Redesigning a nanobody against a GIY-YIG domain protein

The target is a GIY-YIG catalytic domain-containing protein from Flavobacteriales.

Target sequence: MNEIFKPENFKSLKDLDECKLNFAGIYALRIMDISSFPLQLRSEIEDKKSSIIYIGKASKNLGKRLEEECRGKSHGTFFRGIGALINFKPPKGSLIGKANSNNYKFSSIDSAKIINWMNDNLQFDYLKVEKNIDFIEKDLIKHFEPILNTTHNPKKSKYLALLRKECINIALE

Starting nanobody, numbered sequentially along the chain: QVQLQESGGGLVQAGGSLRLSCAASGSTSSIILMGWYRQAPGKQREFVAISWPFGDKYAGSVKGRFTISRDNAKNTVYLQMNSLEPEDTAVYYCNVLTTRNSYWGQGTQVTVSA

The predicted pose of the binder on its target:
């Protein structure tokens, strides 16, 4: 049986060419060297025995979704998680006056540093998937238990949850 | 390049059983998921069942009556269909997902008479 998302099939995130991924599918992000993470997170990762840290899907355009996640076009859950994990904080009060959202953004300077860190430390692979993408993604998340996935992941990181909460608190001050 | 050949369709009375087979050939080392879809006349193609390393999944309408199984040595997926009903009448299509593509068979007709 061929394993899905084998480490040798991953490519550096620097080499992402979003124009070549204009189709629906599932992506996986892996950490090349676990020592790039804080010690508190490393113990959680060692228990999982997988270097895959995030799995996501795109129902229409996988390349565009990866660009949004990894190039700072939006500060979604993954981007905010990475930033928090490598010790960035959003500007104080940056969510004040904003309706119904915990969706803070890092500064443009800090976002560039986060993107550079991801390019240096992360790799990607993908599946081109036409049908059943939602439950394929769910099963992959259940199997790999990626530390940065919160939805469908019963063993999500407690340490990252604390860091995310700190970032939200700062953004609301 | 994956080629798919379905077999095992036919005519059966309500309450009866059929077993479908789908054999994959060609570049089969990259196959990760095999499954079945069906299309009744005038309807859209619908999910029936899939089998892959992380478990089997079934459409609600067939759960408990249909069983998917897979022989990885032969690159073959089976659909055991029990307690067939006239509403199960359709063309059944084999589907295979590889890491980079999806492939479909030409379909096999299943007809369930009252």
């Amino acid at each position: 049986m061929n394993e899905i998302f084998k480490p040798e099939n991953f490519k550096s995130l620097k080499d992402l060419d979003e124009c070549k991924l204009n189709f629906a599918g599932i992506y996986a992000l892996r950490i090349m060297d676990i020592s790039s993470f804080p010690l508190q997170l490393r113990s959680e990762i060692e228990d999982k025995k997988s270097s895959i840290i995030y799995i996501g899907k795109a129902s229409k355009n996988l390349g565009k979704r990866l660009e949004e996640e990894c190039r700072g076009k939006s500060h979604g859950t993954f981007f905010r998680g990475i930033g928090a994990l490598i010790n960035f904080k959003p500007p104080k009060g940056s969510l004040i006056g904003k309706a119904n959202s915990n969706n803070y953004k890092f500064s443009s300077i800090d976002s560039a540093k986060i993107i550079n860190w991801m390019n240096d430390n992360l790799q990607f692979d993908y599946l081109k998937v036409e049908k059943n993408i939602d439950f394929i993604e769910k099963d992959l998340i259940k199997h790999f238990e990626p530390i940065l996935n919160t939805t469908h992941n019963p063993k999500k990181s407690k340490y990252l949850a604390l860091l995310r909460k700190e970032c939200i608190n700062i953004a609301l001050e | 390049q994956v080629q798919l050949q379905e077999s095992g369709g036919g005519l059966v009375q309500a309450g009866g059983s059929l077993r479908l087979s789908c054999a994959a050939s060609g570049s089969t080392s990259s196959i990760i998921l095999m499954g079945w879809y069906r299309q009744a006349p005038g309807k859209q193609r619908e999910f029936v069942a899939i089998s892959w390393p992380f478990g089997d999944k079934y459409a609600g309408s067939v759960k408990g009556r249909f069983t998917i199984s897979r022989d990885n040595a032969k690159n073959t997926v089976y659909l055991q269909m029990n307690s067939l009903e006239p509403e199960d009448t359709a063309v059944y299509y084999c589907n295979v997902l590889t890491t980079r593509n999806s492939y479909w068979g030409q379909g096999t007709q299943v007809t369930v008479s009252a």

All structures and outcomes here are computed, so any change in binding is a prediction and not a measurement.

The first trial makes Ser30→Gln and Ile32→Tyr in the nanobody's CDR1, and predicted binding is essentially unchanged. Gln30 only grazes target Asn2, as serine does, and Tyr32 lies against the same target residues as isoleucine, Ile4 and Leu127. The larger side chains seem to find little new to do, and the starting design remains the template.

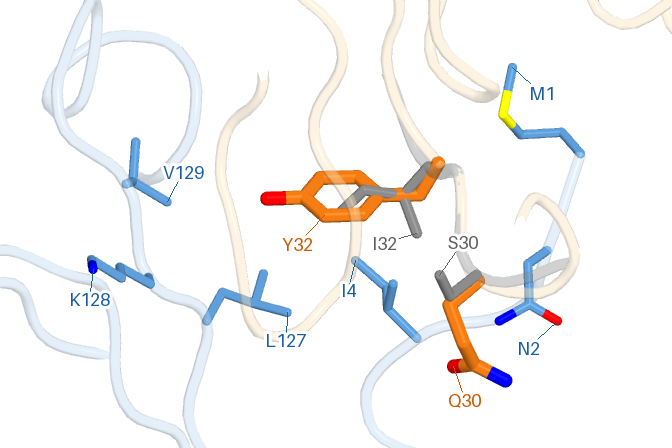
Ile32→Tyr and Ser30→Gln near target Asn2, Ile4 and Leu127, with old side chains in gray, new ones in orange and target residues in blue. The close-ups each come from a single predicted structure, whose polar contacts are dashed; a bond that most other predictions lack is treated as absent in the text.

Leu33→Val in CDR1 with Phe54→Lys in CDR2 ranks worse. The shorter valine nearly loses touch with target Ile136. Lys54 hydrogen-bonds to target His143 but gives up the ring's contacts with Ile4 and Leu140, and the salt bridge from binder Lys57 to target Asp139 disappears. The new polar contact probably cannot repay these losses.

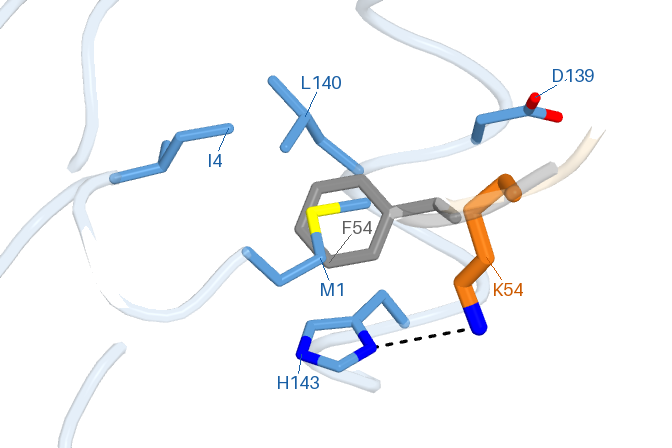
Phe54→Lys with target Ile4, Asp139, Leu140 and His143.

Ile32→Leu together with Arg100→Tyr in CDR3 is predicted to be harmless, though no gain, so the template stays. Leu32 trades target Leu127 for Glu3. Tyr100 still rests on target Tyr126, without the bond to its backbone, and replaces the salt bridge to Asp125 with a hydrogen bond. That hints that a positive charge is dispensable here.

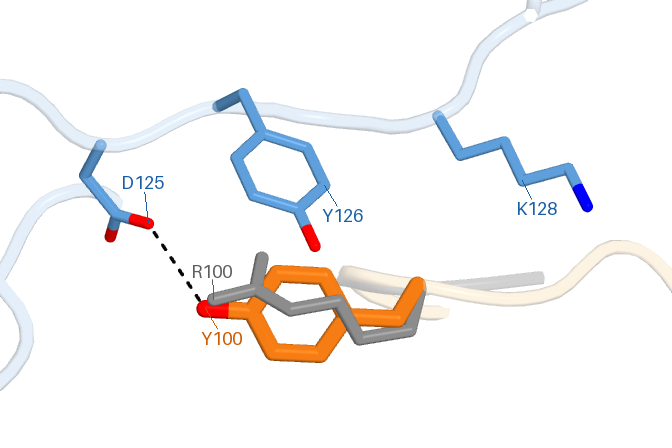
Arg100→Tyr with target Asp125, Tyr126 and Lys128.

With Ser30→Gly and Lys57→Tyr, the design ranks about level with the template and does not replace it. Position 30 stays at the fringe of the interface. In CDR2, Lys57 lies across target Phe135 and pairs with Asp139, whereas tyrosine leaves Phe135 but hydrogen-bonds to the aspartate. A neutral donor may therefore serve this acidic helix residue about as well.

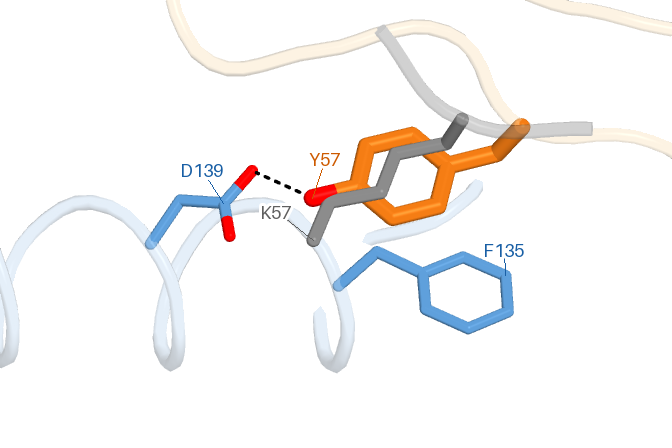
Lys57→Tyr with target Phe135 and Asp139.

Lys57→Leu and the CDR3 change Leu97→Gly make the nanobody far less likely to bind, by the model. No reliable complex emerges, so only the old contacts can guide us. Leucine cannot offer target Asp139 a hydrogen bond, and glycine removes a side chain that sits lightly against target Lys128, Val129 and Ile136. Either could be responsible.

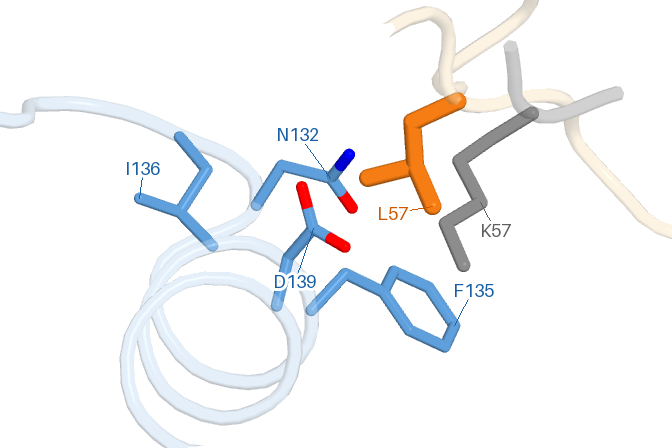
Lys57→Leu with target Phe135, Ile136 and Asp139.

Next come Ile31→Gln in CDR1 and Trp52→Leu in CDR2. Predicted binding is greatly reduced, and the nanobody cannot be placed with confidence. Ile31 merely brushes target Asn2, but Trp52 covers target Ile4, Ile136 and Leu140 while hydrogen-bonding to Asp139. Leucine has neither the broad ring nor the donor, making it the likelier culprit.

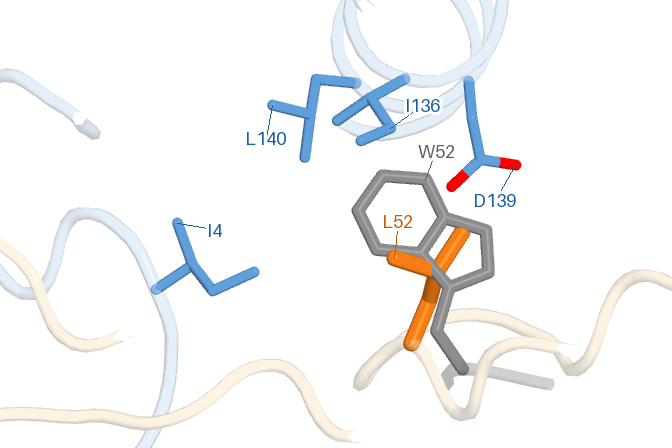
Trp52→Leu with target Ile4, Ile136, Asp139 and Leu140.

Ser30→Gln paired with Trp52→Val ranks far worse, again without a trustworthy complex. Since Gln30 is tolerated in the first trial, suspicion falls on valine, which is presumably too small to span the nonpolar patch and cannot bond to target Asp139.

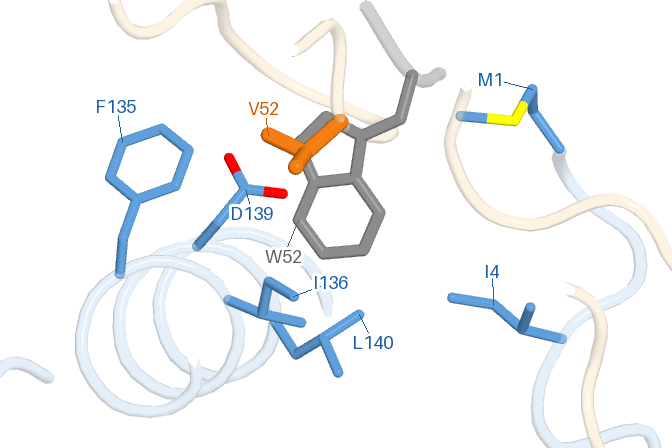
Trp52→Val with target Ile4, Ile136, Asp139 and Leu140.

Trp52→Tyr and Pro53→Gln, neighbours in CDR2, are predicted to be helpful, and this design becomes the template. Tyrosine loses target Leu140 but keeps Ile4, Ile136 and the hydrogen bond to Asp139, so it still supplies a ring and a donor. Where proline touches target Met1, Gln53 lies along Glu3 and bonds to the backbone of Ile4. Binder Ile31 also gains backbone hydrogen bonds with target Asn2. A firmer hold on the target's N-terminal loop may explain the gain, though the two changes cannot be separated.

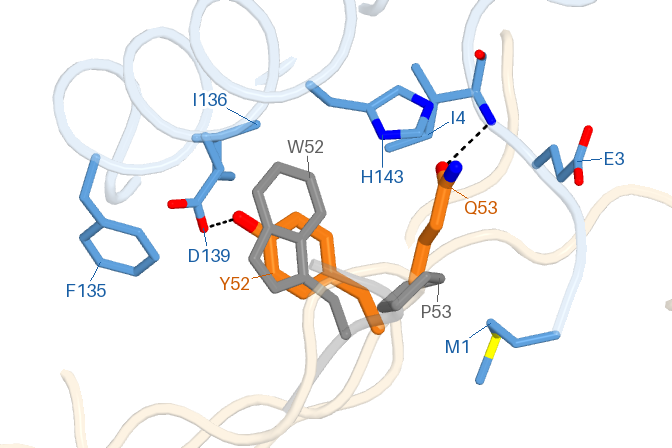
Trp52→Tyr and Pro53→Gln with target Met1, Glu3, Ile4, Ile136 and Asp139.

Ser51→Asp in CDR2 with Ser102→Arg in CDR3 is predicted to be very harmful. Asp51, like serine, hardly reaches target Met1, and Arg102 meets target Glu130 without forming a salt bridge. Binder Ile31 loses its backbone-to-backbone bond with target Asn2, but other contacts are gained, and the size of the drop is not well explained.

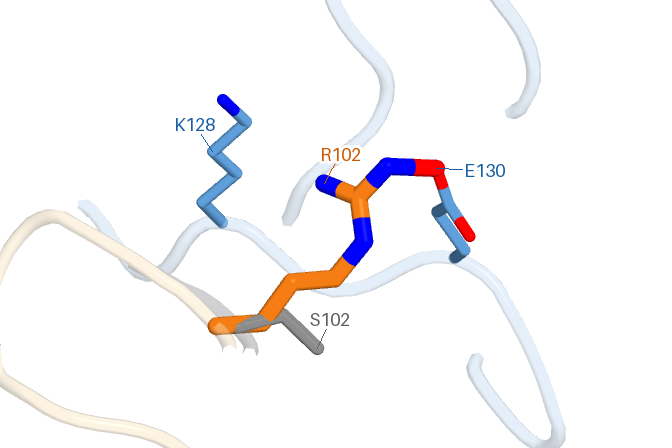
Ser102→Arg with target Lys128 and Glu130.

The combination of Phe54→Ser and Thr99→Ile in CDR3 also ranks far below the template. Ile99 makes more contact than threonine, reaching target Glu3 and Leu127 and pairing its backbone with that of Lys128. Ser54, however, bonds to target Asp139 while leaving Leu140 and His143, and CDR1 loses contacts with Asn2. Uncovering the helix surface is a plausible cost.

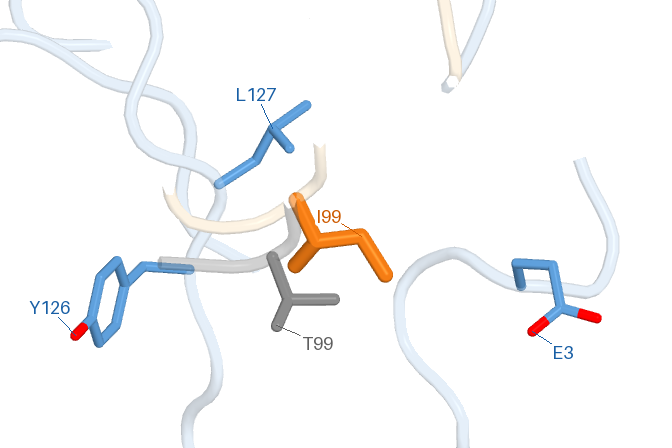
Thr99→Ile with target Glu3, Tyr126 and Leu127.

Ile50→Phe in CDR2 with Arg100→Asn improves predicted binding, and both are carried forward. Phe50 keeps target Phe135 and extends to Ile136, while binder Tyr52 and Phe54 pick up target Leu140 and Phe144 respectively. Asn100 gives up the salt bridge to target Asp125 and only skims Tyr126. Fuller coverage of the nonpolar helix face may outweigh that loss, although neither change is tested alone.

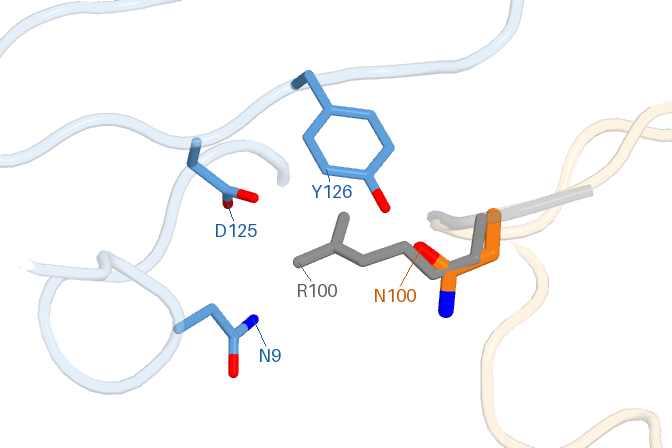
Arg100→Asn with target Asp125 and Tyr126.

Leu97→Phe with the reversal Asn100→Arg ranks worse than this new template. Arginine restores the salt bridge to target Asp125 and bonds to Tyr126, and Phe97 adds target Ile136 to leucine's contact with Val129. These richer contacts do not explain the result. The ring may crowd the interface, or asparagine may simply suit position 100 better.

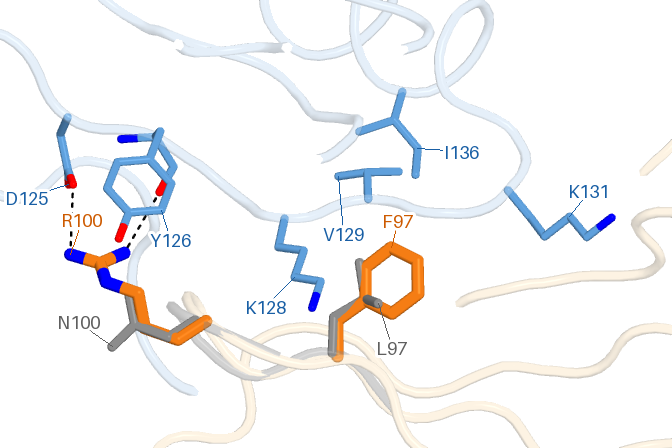
Asn100→Arg and Leu97→Phe with target Asp125, Tyr126, Val129 and Ile136.

After Tyr52→Val and Phe54→Gln, predicted binding falls sharply and no dependable binding mode is found. In the template these rings together cover target Ile4, Leu140, His143 and Phe144, and the tyrosine bonds to Asp139. A small branched side chain and a flexible polar one probably cannot replace that surface.

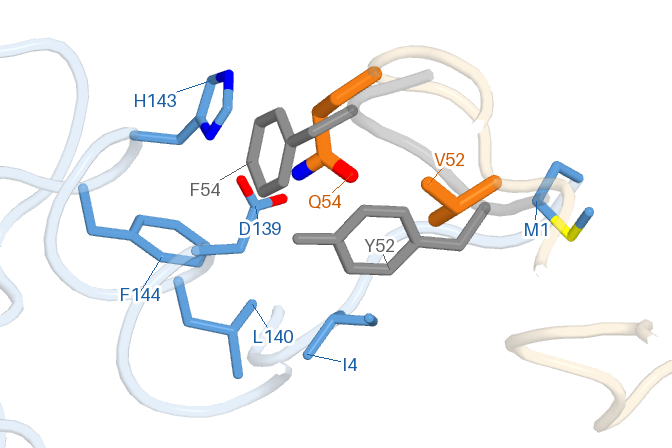
Tyr52→Val and Phe54→Gln laid onto the template's pose, with target Ile4, Asp139, Leu140, His143 and Phe144.

Ile32→Lys and Thr99→Gln make the nanobody more likely to bind, by the model, and give the next template. Lys32 leaves target Leu127 but keeps Asn2 and Ile4 and bonds to the backbone of Glu3. Thr99 only brushes the target's strand, whereas Gln99 lies on Tyr126, hydrogen-bonds to Asp125 and the Tyr126 backbone, and pairs its own backbone with that of Lys128. Long side chains with polar tips appear to suit these accessible backbone groups, though the credit belongs to the pair.

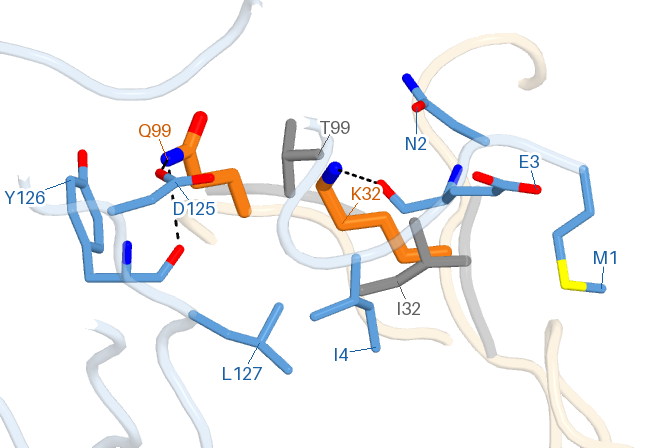
Ile32→Lys and Thr99→Gln with target Asn2, Glu3, Ile4, Asp125 and Tyr126.

Tyr52→Met with Phe54→Leu is predicted to be strongly harmful. Met52 still touches target Ile4 and Leu140 but loses Asp139, and Leu54 keeps His143 and Phe144 but not Leu140. Between them, binder Gln53 lets go of target Ile4. Hydrophobicity alone seems insufficient here, and ring shape and the donor probably matter too.

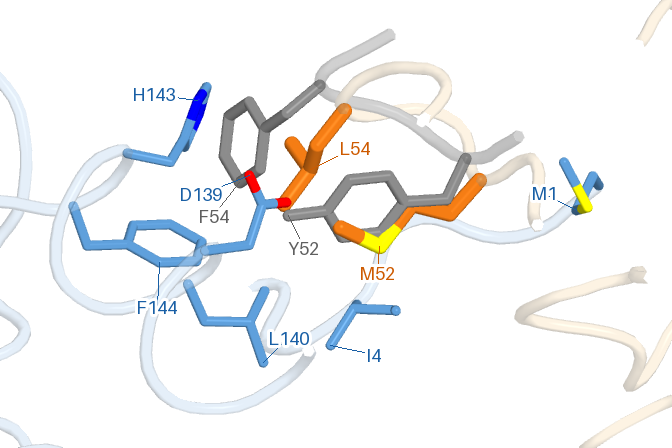
Tyr52→Met and Phe54→Leu with target Ile4, Asp139, Leu140, His143 and Phe144.

Ile31→Tyr and Leu97→Trp together rank much worse. Tyr31 retains a hydrogen bond to target Asn2, but no longer backbone to backbone. Trp97 reaches beyond target Val129 to Lys131 and Ile136, while the binder's framework residues Tyr37 and Phe47 lose packing against target Asn132 and Phe135 respectively. The bulky ring may be nudging the framework out of place.

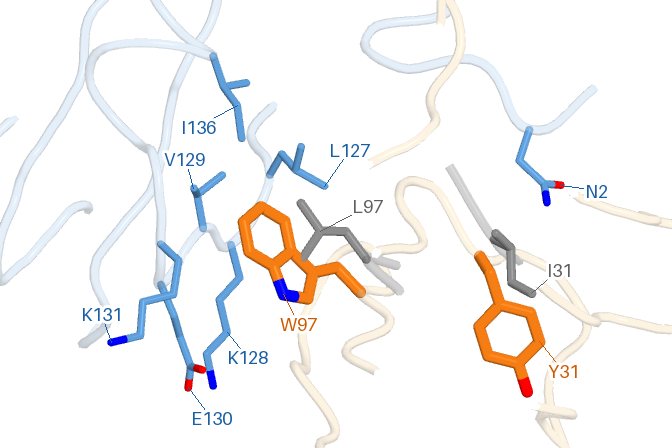
Leu97→Trp and Ile31→Tyr with target Asn2, Val129, Lys131 and Ile136.

Ile31→Thr with Asn100→Thr leaves predicted binding about the same, and the template is kept. Thr31 preserves the backbone bond to target Asn2 and adds contact with Met1. Thr100 stays against target Tyr126, though without the hydrogen bond that asparagine makes in this template. Both positions appear to accept a small polar side chain.

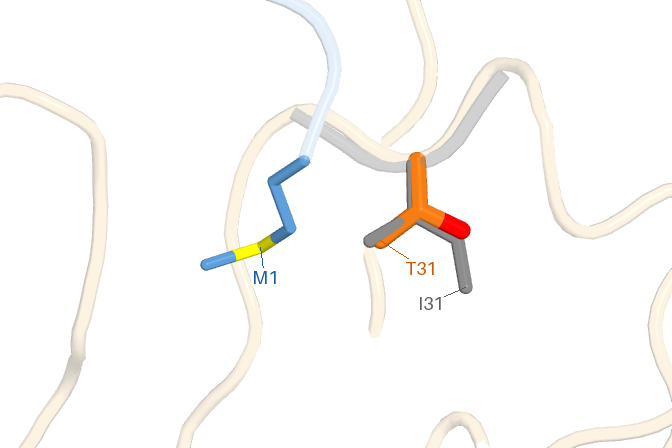
Ile31→Thr with target Met1.

The best design overall carries Ile32→Lys, Ile50→Phe, Trp52→Tyr, Pro53→Gln, Thr99→Gln and Arg100→Asn. It ranks far better than the start, and its interface is predicted with confidence.

Final sequence: QVQLQESGGGLVQAGGSLRLSCAASGSTSSIKLMGWYRQAPGKQREFVAFSYQFGDKYAGSVKGRFTISRDNAKNTVYLQMNSLEPEDTAVYYCNVLTQNNSYWGQGTQVTVSA

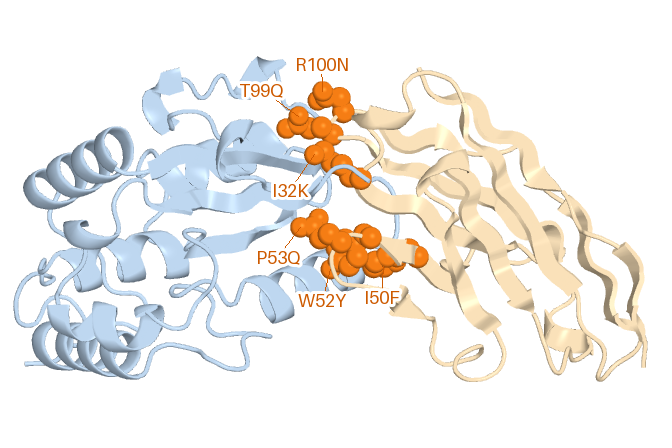
The final complex, with the target in pale blue, the nanobody in pale orange and the side chains that differ from the start as orange spheres.

Against the target helix from Phe135 to Phe144, the predictions favor aromatic rings in CDR2: phenylalanine at binder positions 50 and 54, and tyrosine or tryptophan at 52, where the ring also donates a hydrogen bond to target Asp139. Lysine or tyrosine at 57 serves the same aspartate. Along the target's N-terminal loop and its strand from Asp125 to Lys128, they favor long polar side chains that reach backbone groups, namely Lys32, Gln53 and Gln99 of the binder. Binder positions 30 and 100 are more forgiving, and 100 needs no salt bridge.

The predictions argue against nonaromatic residues at binder positions 52 and 54, against swapping Leu97 for glycine or a large ring, and against adding Asp51 and Arg102 together. Since every change comes with a partner, these preferences are inferred from pairs, and extra contacts alone do not assure better predicted binding.